Interviewer: The target is an ABM domain-containing protein from the Terrabacteria group.

Its sequence is: MNKDKKMTHTSMAYFSCKEGMGEVLLPAVLEGLTETRAFEGNLSIHTFVDQDNSDRIILWEQWATRENYEAYLHWRVETGMIEGLTPFLTEPPQFTHLEPKD

The starting minibinder is: SEEERKEALRRILRELIAQYEEVVDELEAARARLEEAFASESSEEVEEEIEYLRGREDYFKRQIRKLRKKLKVVYYLLSQ

This is the structural model for those sequences.
Amino acid sequence: MNKDKKMTHTSMAYFSCKEGMGEVLLPAVLEGLTETRAFEGNLSIHTFVDQDNSDRIILWEQWATRENYEAYLHWRVETGMIEGLTPFLTEPPQFTHLEPKD
Amino acid sequence: SEEERKEALRRILRELIAQYEEVVDELEAARARLEEAFASESSEEVEEEIEYLRGREDYFKRQIRKLRKKLKVVYYLLSQ
Repeated sequence: MNKDKKMTHTSMAYFSCKEGMGEVLLPAVLEGLTETRAFEGNLSIHTFVDQDNSDRIILWEQWATRENYEAYLHWRVETGMIEGLTPFLTEPPQFTHLEPKD
Repeated sequence: SEEERKEALRRILRELIAQYEEVVDELEAARARLEEAFASESSEEVEEEIEYLRGREDYFKRQIRKLRKKLKVVYYLLSQ
């Protein structure tokens, strides 16, 4: 089709929380999305909790460019948000950059 | 200073997480002992053990709820 169509960037973030900690983090995650949605290049972000594991929080995101998303992540690291999450998690957060296949 | 405030909050957070994990371990241990008691032959001693362990289970569940509330508050303050 048209090769000039601007493509958005899709990403997902995965947080594997320690037992019972998903409900502790979730309100703060939701409140922080105000800043995410205001950040340059954010088009949308939606929060999910795994129905079979309430300690797994998933963010599904659309950004204008991958560079916008990477700048946002850098900002979150520099402002200490990722460090603040670490004690609640069983492993580091996973950030994925998704290539569409259809 | 803001940096000193945030460092103090991080220290409190780590302490609360450690307390939380300890109480979760205690709750799991009480539940494991309850399972063993339920599988044992009935006796006055087994019945007293079950009542004791249920009390400990309730106590630890209340402590977990209290710690989760504190964690929510401390994390909110740290996020400011």

Designer: Every structure and outcome here is a computed prediction, not a measurement.

Interviewer: What happens with phenylalanine in place of the binder's Leu71?

Designer: Leu71, on helix 2, rests against the target's Met21 and Phe88. The mutant ranks far worse than the starting design, which remains the baseline. No reliable bound arrangement emerges. Phenylalanine is hydrophobic too, but its rigid ring is probably too large for this space.

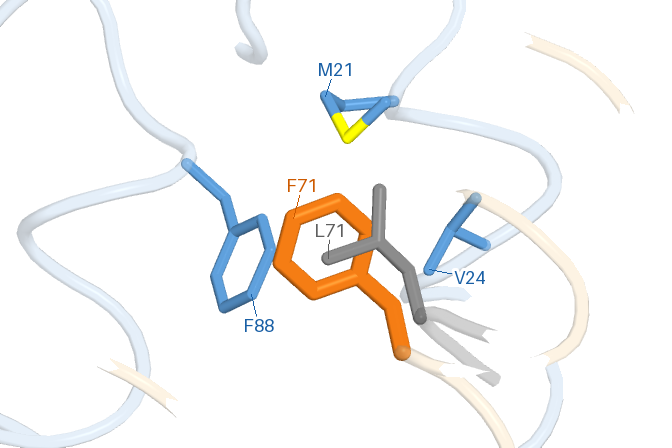
Phenylalanine (orange) in place of Leu71 (gray), with target residues Met21, Val24 and Phe88 in blue. Dashes in these pictures mark polar contacts in a single prediction; the discussion ignores those that don't recur across predictions.

Interviewer: And arginine in place of Tyr20, on binder helix 1?

Designer: The tyrosine hydrogen-bonds to the backbone of target Glu19 and lies against target Met21. With arginine, the design ranks far lower. Its placement on the target is uncertain, and a flexible, charged side chain may be a poor substitute for a ring that both packs and positions a hydroxyl.

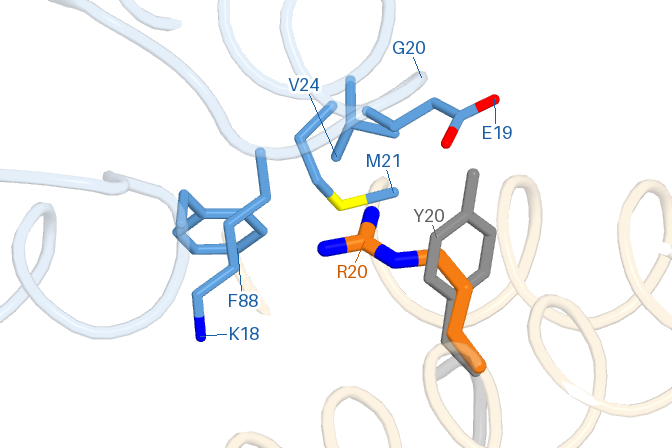
Arginine in place of Tyr20, overlaid on the baseline pose near target Glu19, Gly20 and Met21.

Interviewer: What about leucine in place of the binder's Tyr75?

Designer: This helix 2 tyrosine touches Leu25, Ala28, Gly84, Leu85 and Phe88 on the target. The mutant ranks better and becomes the baseline. Leucine meets the target's Val24, Ala28 and Phe88. Nearby, binder Lys72 gains packing against target Emphasis-free Glu23, while binder Leu71 loses its contact with Phe88. A smaller, wholly nonpolar side chain seems to fit this hydrophobic patch more comfortably.

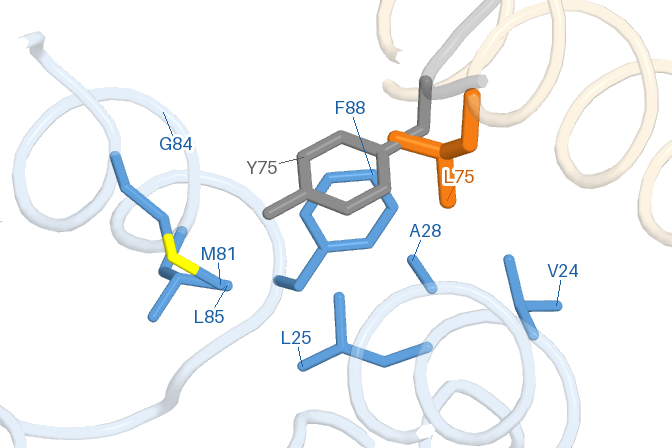
Leucine in place of Tyr75, with target residues including Val24, Ala28 and Phe88.

Interviewer: How does histidine in place of the binder's Lys72 fare?

Designer: Lys72, on helix 2, lies along the target's Glu23 and Val24 and forms a salt bridge with the glutamate. Predicted affinity is far lower with histidine. The complex has no dependable pose, plausibly because histidine is shorter and mostly uncharged, so it cannot sustain that bridge.

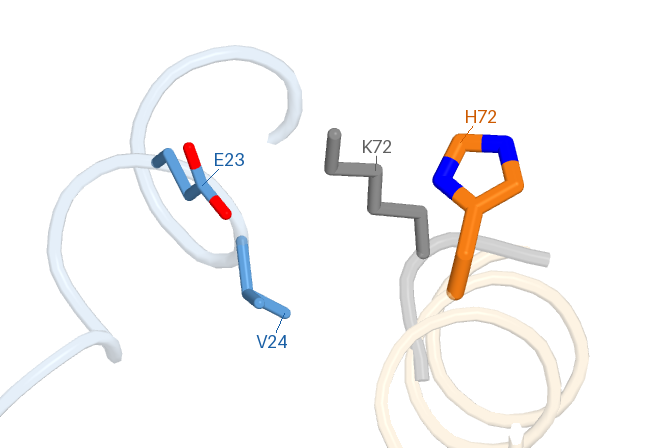
Histidine in place of Lys72, beside target Glu23 and Val24.

Interviewer: Suppose the binder has arginine in place of Leu75.

Designer: That leucine covers the target's Val24, Ala28 and Phe88. The mutant ranks far worse. It cannot be placed with confidence, and the likely problem is the cost of burying a charge among nonpolar side chains.

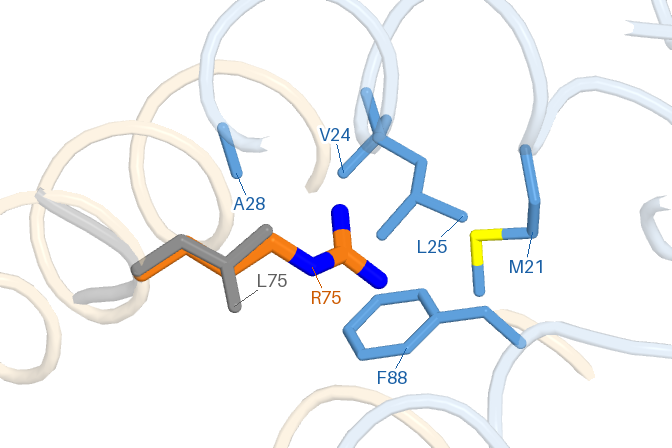
Arginine in place of Leu75, superimposed on the baseline pose near target Val24, Ala28 and Phe88.

Interviewer: What does leucine in place of the binder's own Val24 do?

Designer: That valine, on helix 1, only grazes target Glu19. Leucine ranks higher, and the mutation is carried forward. The new side chain packs against Glu19, and binder Arg31 gains a salt bridge to the same glutamate. The extra reach probably closes a gap beside this target loop.

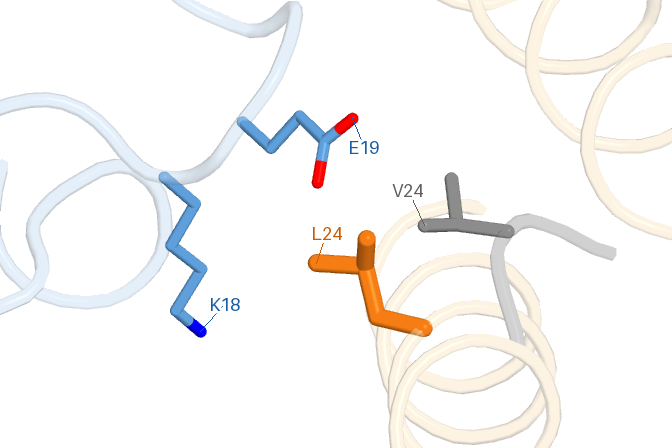
Leucine in place of binder Val24, next to target Lys18 and Glu19.

Interviewer: And leucine in place of the binder's Tyr20?

Designer: The tyrosine supplies the hydrogen bond to the target's Glu19 backbone and the contact with Met21. This mutant ranks far lower than the baseline. No convincing complex is predicted. Leucine offers hydrophobic surface but has no hydroxyl, which suggests that nonpolar packing alone is insufficient here.

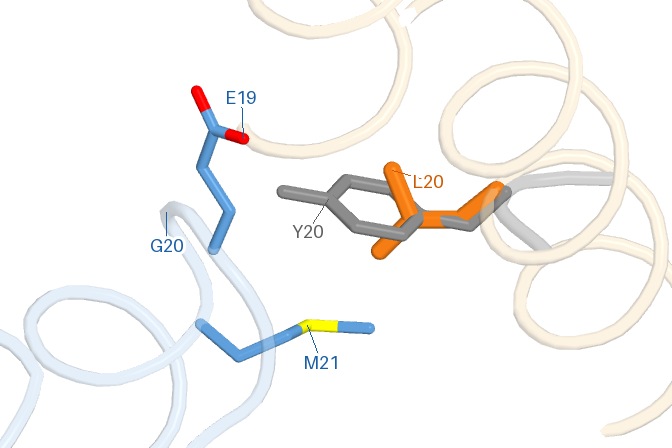
Leucine in place of Tyr20, overlaid on the baseline pose with target Glu19, Gly20 and Met21.

Interviewer: What comes of tyrosine in place of Arg31?

Designer: Arg31, on binder helix 1, makes the salt bridge to target Glu19. Predicted affinity is much lower for the mutant. Its binding geometry is unresolved, but a neutral tyrosine cannot pair charges with the glutamate, and that loss may explain the drop.

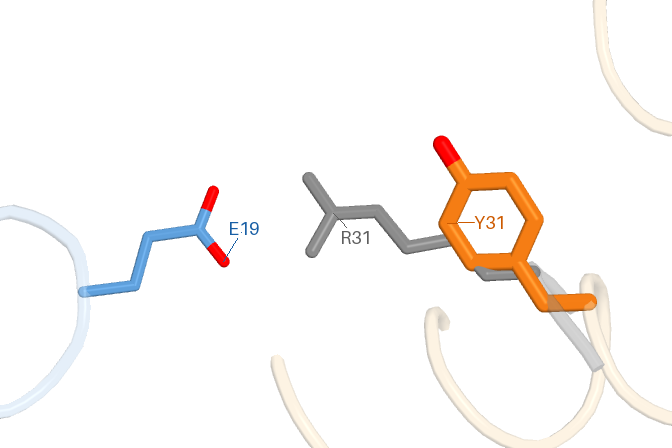
Tyrosine in place of Arg31, laid over the baseline pose beside target Glu19.

Interviewer: How about isoleucine in place of the binder's Leu75?

Designer: In the current baseline, Leu75 touches the target's Val24 and Phe88. The two designs rank about the same, so leucine stays. Isoleucine keeps the Phe88 contact and gives up Val24. A medium-sized aliphatic group against Phe88 appears to be enough, whichever way it branches.

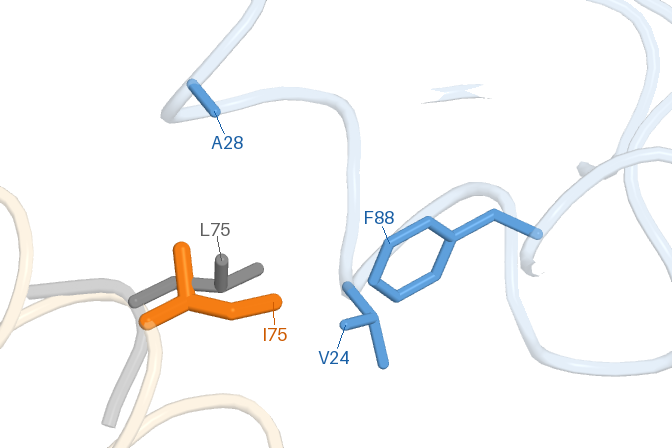
Isoleucine in place of Leu75, with target Val24, Ala28 and Phe88.

Interviewer: What happens with aspartate in place of the binder's Glu21?

Designer: Glu21, on helix 1, forms a salt bridge with target Lys18. The mutant ranks far better and is the new baseline. Aspartate makes the same bridge, so the contacts do not explain the gain. One possibility is that the shorter side chain gives up less freedom of movement when it pairs with the lysine.

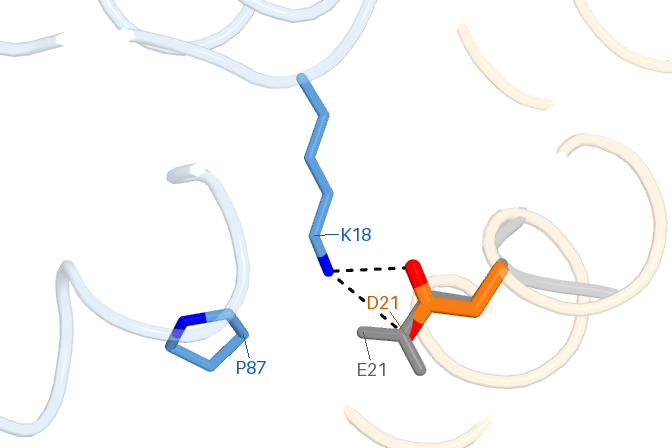
Aspartate in place of Glu21, near target Lys18 and Pro87.

Interviewer: And threonine in place of Val73?

Designer: Val73 sits on binder helix 2 and makes no lasting contact with the target. The ranking is essentially unchanged, and valine is kept. Threonine does not engage the target either, which probably accounts for the result. Binder Leu24, which touches target Lys18 in the baseline, loses that contact at no evident cost.

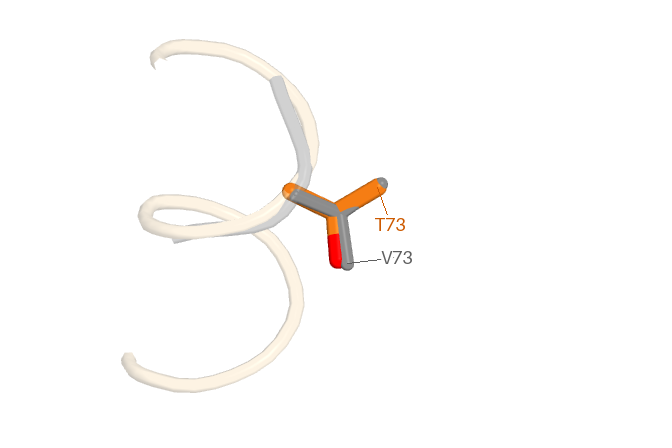
Threonine in place of Val73, with no target residue close enough to be drawn.

Interviewer: How does isoleucine in place of the binder's Leu71 compare?

Designer: Leu71 now leans on target Met21. Predicted affinity is about the same, leaving the baseline as it is. Isoleucine just brushes the target's Met21, Val24 and Phe88. Binder Arg68 gains a hydrogen bond to the backbone of target Gly20, while binder Leu24 and Leu75 lose touch with target Lys18 and Val24, respectively. These shifts may offset each other. Given the phenylalanine result, size seems to matter more than branching here.

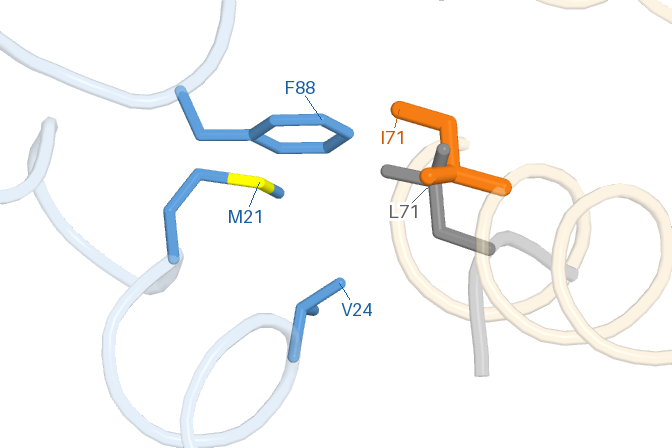
Isoleucine in place of Leu71, among target Met21, Val24 and Phe88.

Interviewer: What about glutamate in place of the binder's Lys72?

Designer: The lysine pairs its charge with target Glu23 and packs against that residue and target Val24. With glutamate, the design ranks far worse. The new side chain still reaches Val24 but puts a negative charge beside Glu23. Binder Arg68 also stops packing against Glu23, and binder Leu75 against Val24. Repulsion replacing attraction is the likely cause and, as with histidine, points to a need for positive charge.

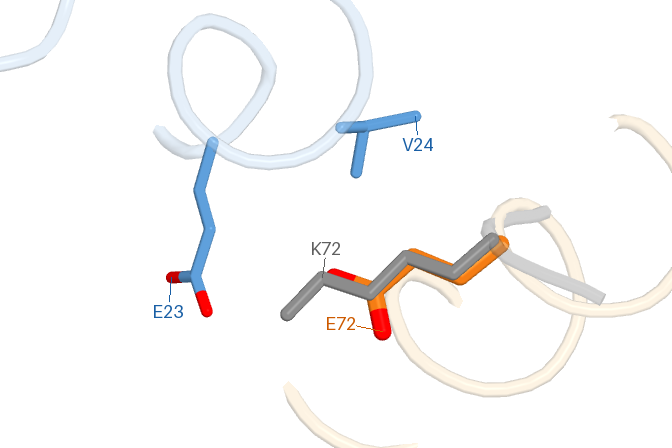
Glutamate in place of Lys72, beside target Glu23 and Val24.

Interviewer: Suppose there is tyrosine in place of Arg68.

Designer: Arg68, on binder helix 2, lies across the target's Gly20, Glu23 and Val24, with a salt bridge to Glu23. The mutant ranks much lower. It has no trustworthy bound pose. Either the lost charge or the broad ring could be responsible, and this mutant alone cannot separate them.

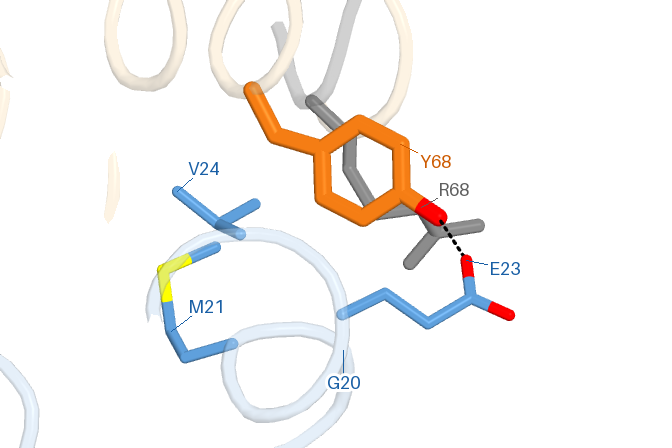
Tyrosine in place of Arg68, with target Gly20, Met21, Glu23 and Val24.

Interviewer: And valine in place of that same Arg68?

Designer: Again, the arginine provides both packing and the bridge to target Glu23. Valine ranks about level with it, and the baseline keeps arginine. Valine still touches the target's Gly20, Glu23 and Val24, while binder Tyr20 picks up target Lys18 and binder Leu71 picks up target Val24. The bridge therefore looks dispensable when packing is preserved, so tyrosine's problem is more likely its shape.

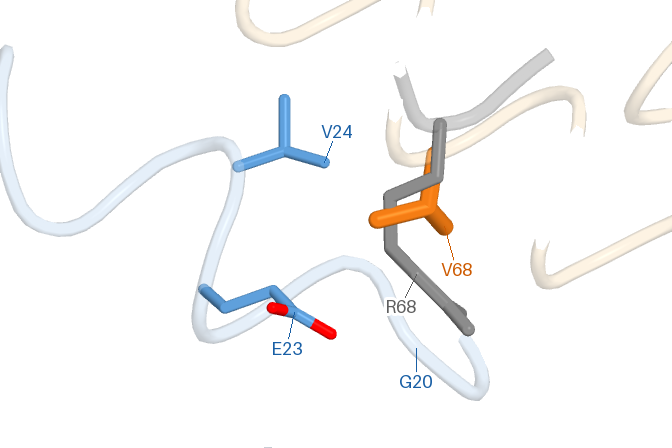
Valine in place of Arg68, with target Gly20, Glu23 and Val24.

Interviewer: What does isoleucine in place of the binder's Tyr20 do?

Designer: Tyr20 still bonds to the backbone of target Glu19 and sits against target Met21. Predicted affinity is far lower with isoleucine. No clear binding mode emerges. Like leucine, it presumably lacks both the reach and the hydrogen-bonding group that this loop calls for.

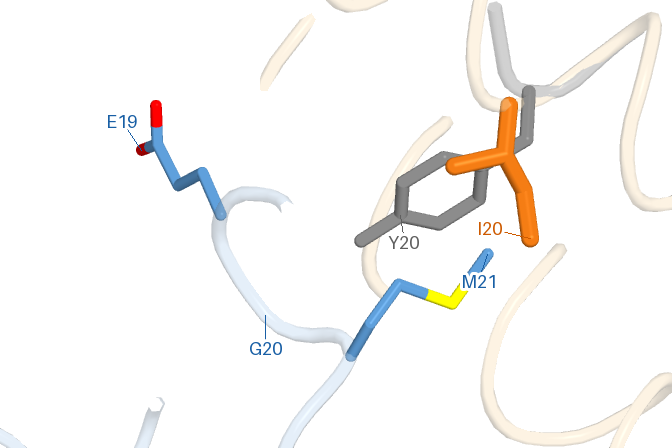
Isoleucine in place of Tyr20, superimposed on the baseline pose with target Glu19, Gly20 and Met21.

Interviewer: How about asparagine in place of Tyr20?

Designer: The same contacts with the target's Glu19 backbone and Met21 are at stake. This mutant ranks far worse. Asparagine touches Met21 but misses the hydrogen bond, and binder Leu75 loses its contact with target Val24. Its amide can donate a hydrogen bond, but the side chain is probably too short to deliver it.

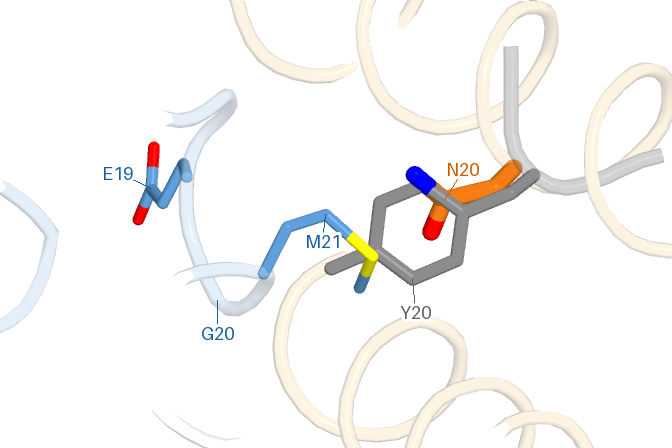
Asparagine in place of Tyr20, near target Glu19, Gly20 and Met21.

Interviewer: Which design ranks highest overall?

Designer: The one with leucine in place of Tyr75, leucine in place of Val24 and aspartate in place of Glu21. It ranks far better than the start, and its interface is predicted with confidence.

Its sequence is: SEEERKEALRRILRELIAQYDEVLDELEAARARLEEAFASESSEEVEEEIEYLRGREDYFKRQIRKLRKKLKVVLYLLSQ

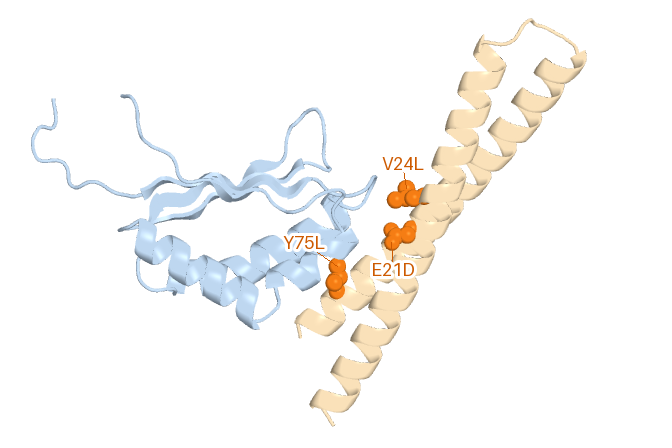
The whole final complex, with the target pale blue, the binder pale orange and the side chains that differ from the start as orange spheres.

Interviewer: What does this target want from a binder?

Designer: Along the target's loop from Lys18 to Met21, the predictions favor precisely placed partners on binder helix 1. Position 20 calls for tyrosine, which bonds to the Glu19 backbone and packs against Met21. Aspartate is preferred to glutamate at 21, opposite Lys18, and leucine to valine at 24, while arginine at 31 pairs with Glu19.

Against the target's hydrophobic Met21, Val24 and Phe88, they favor leucine or isoleucine at binder positions 71 and 75. Binder Ile17 also touches the target's Pro87 and Phe88, though no mutant tests it. Target Glu23 is best met by a positive charge at binder position 72, whereas 68 accepts either arginine or valine.

The predictions argue against aromatic rings at 68, 71 and 75, arginine at 75, losing the positive charge at 31 or 72, and replacing Tyr20.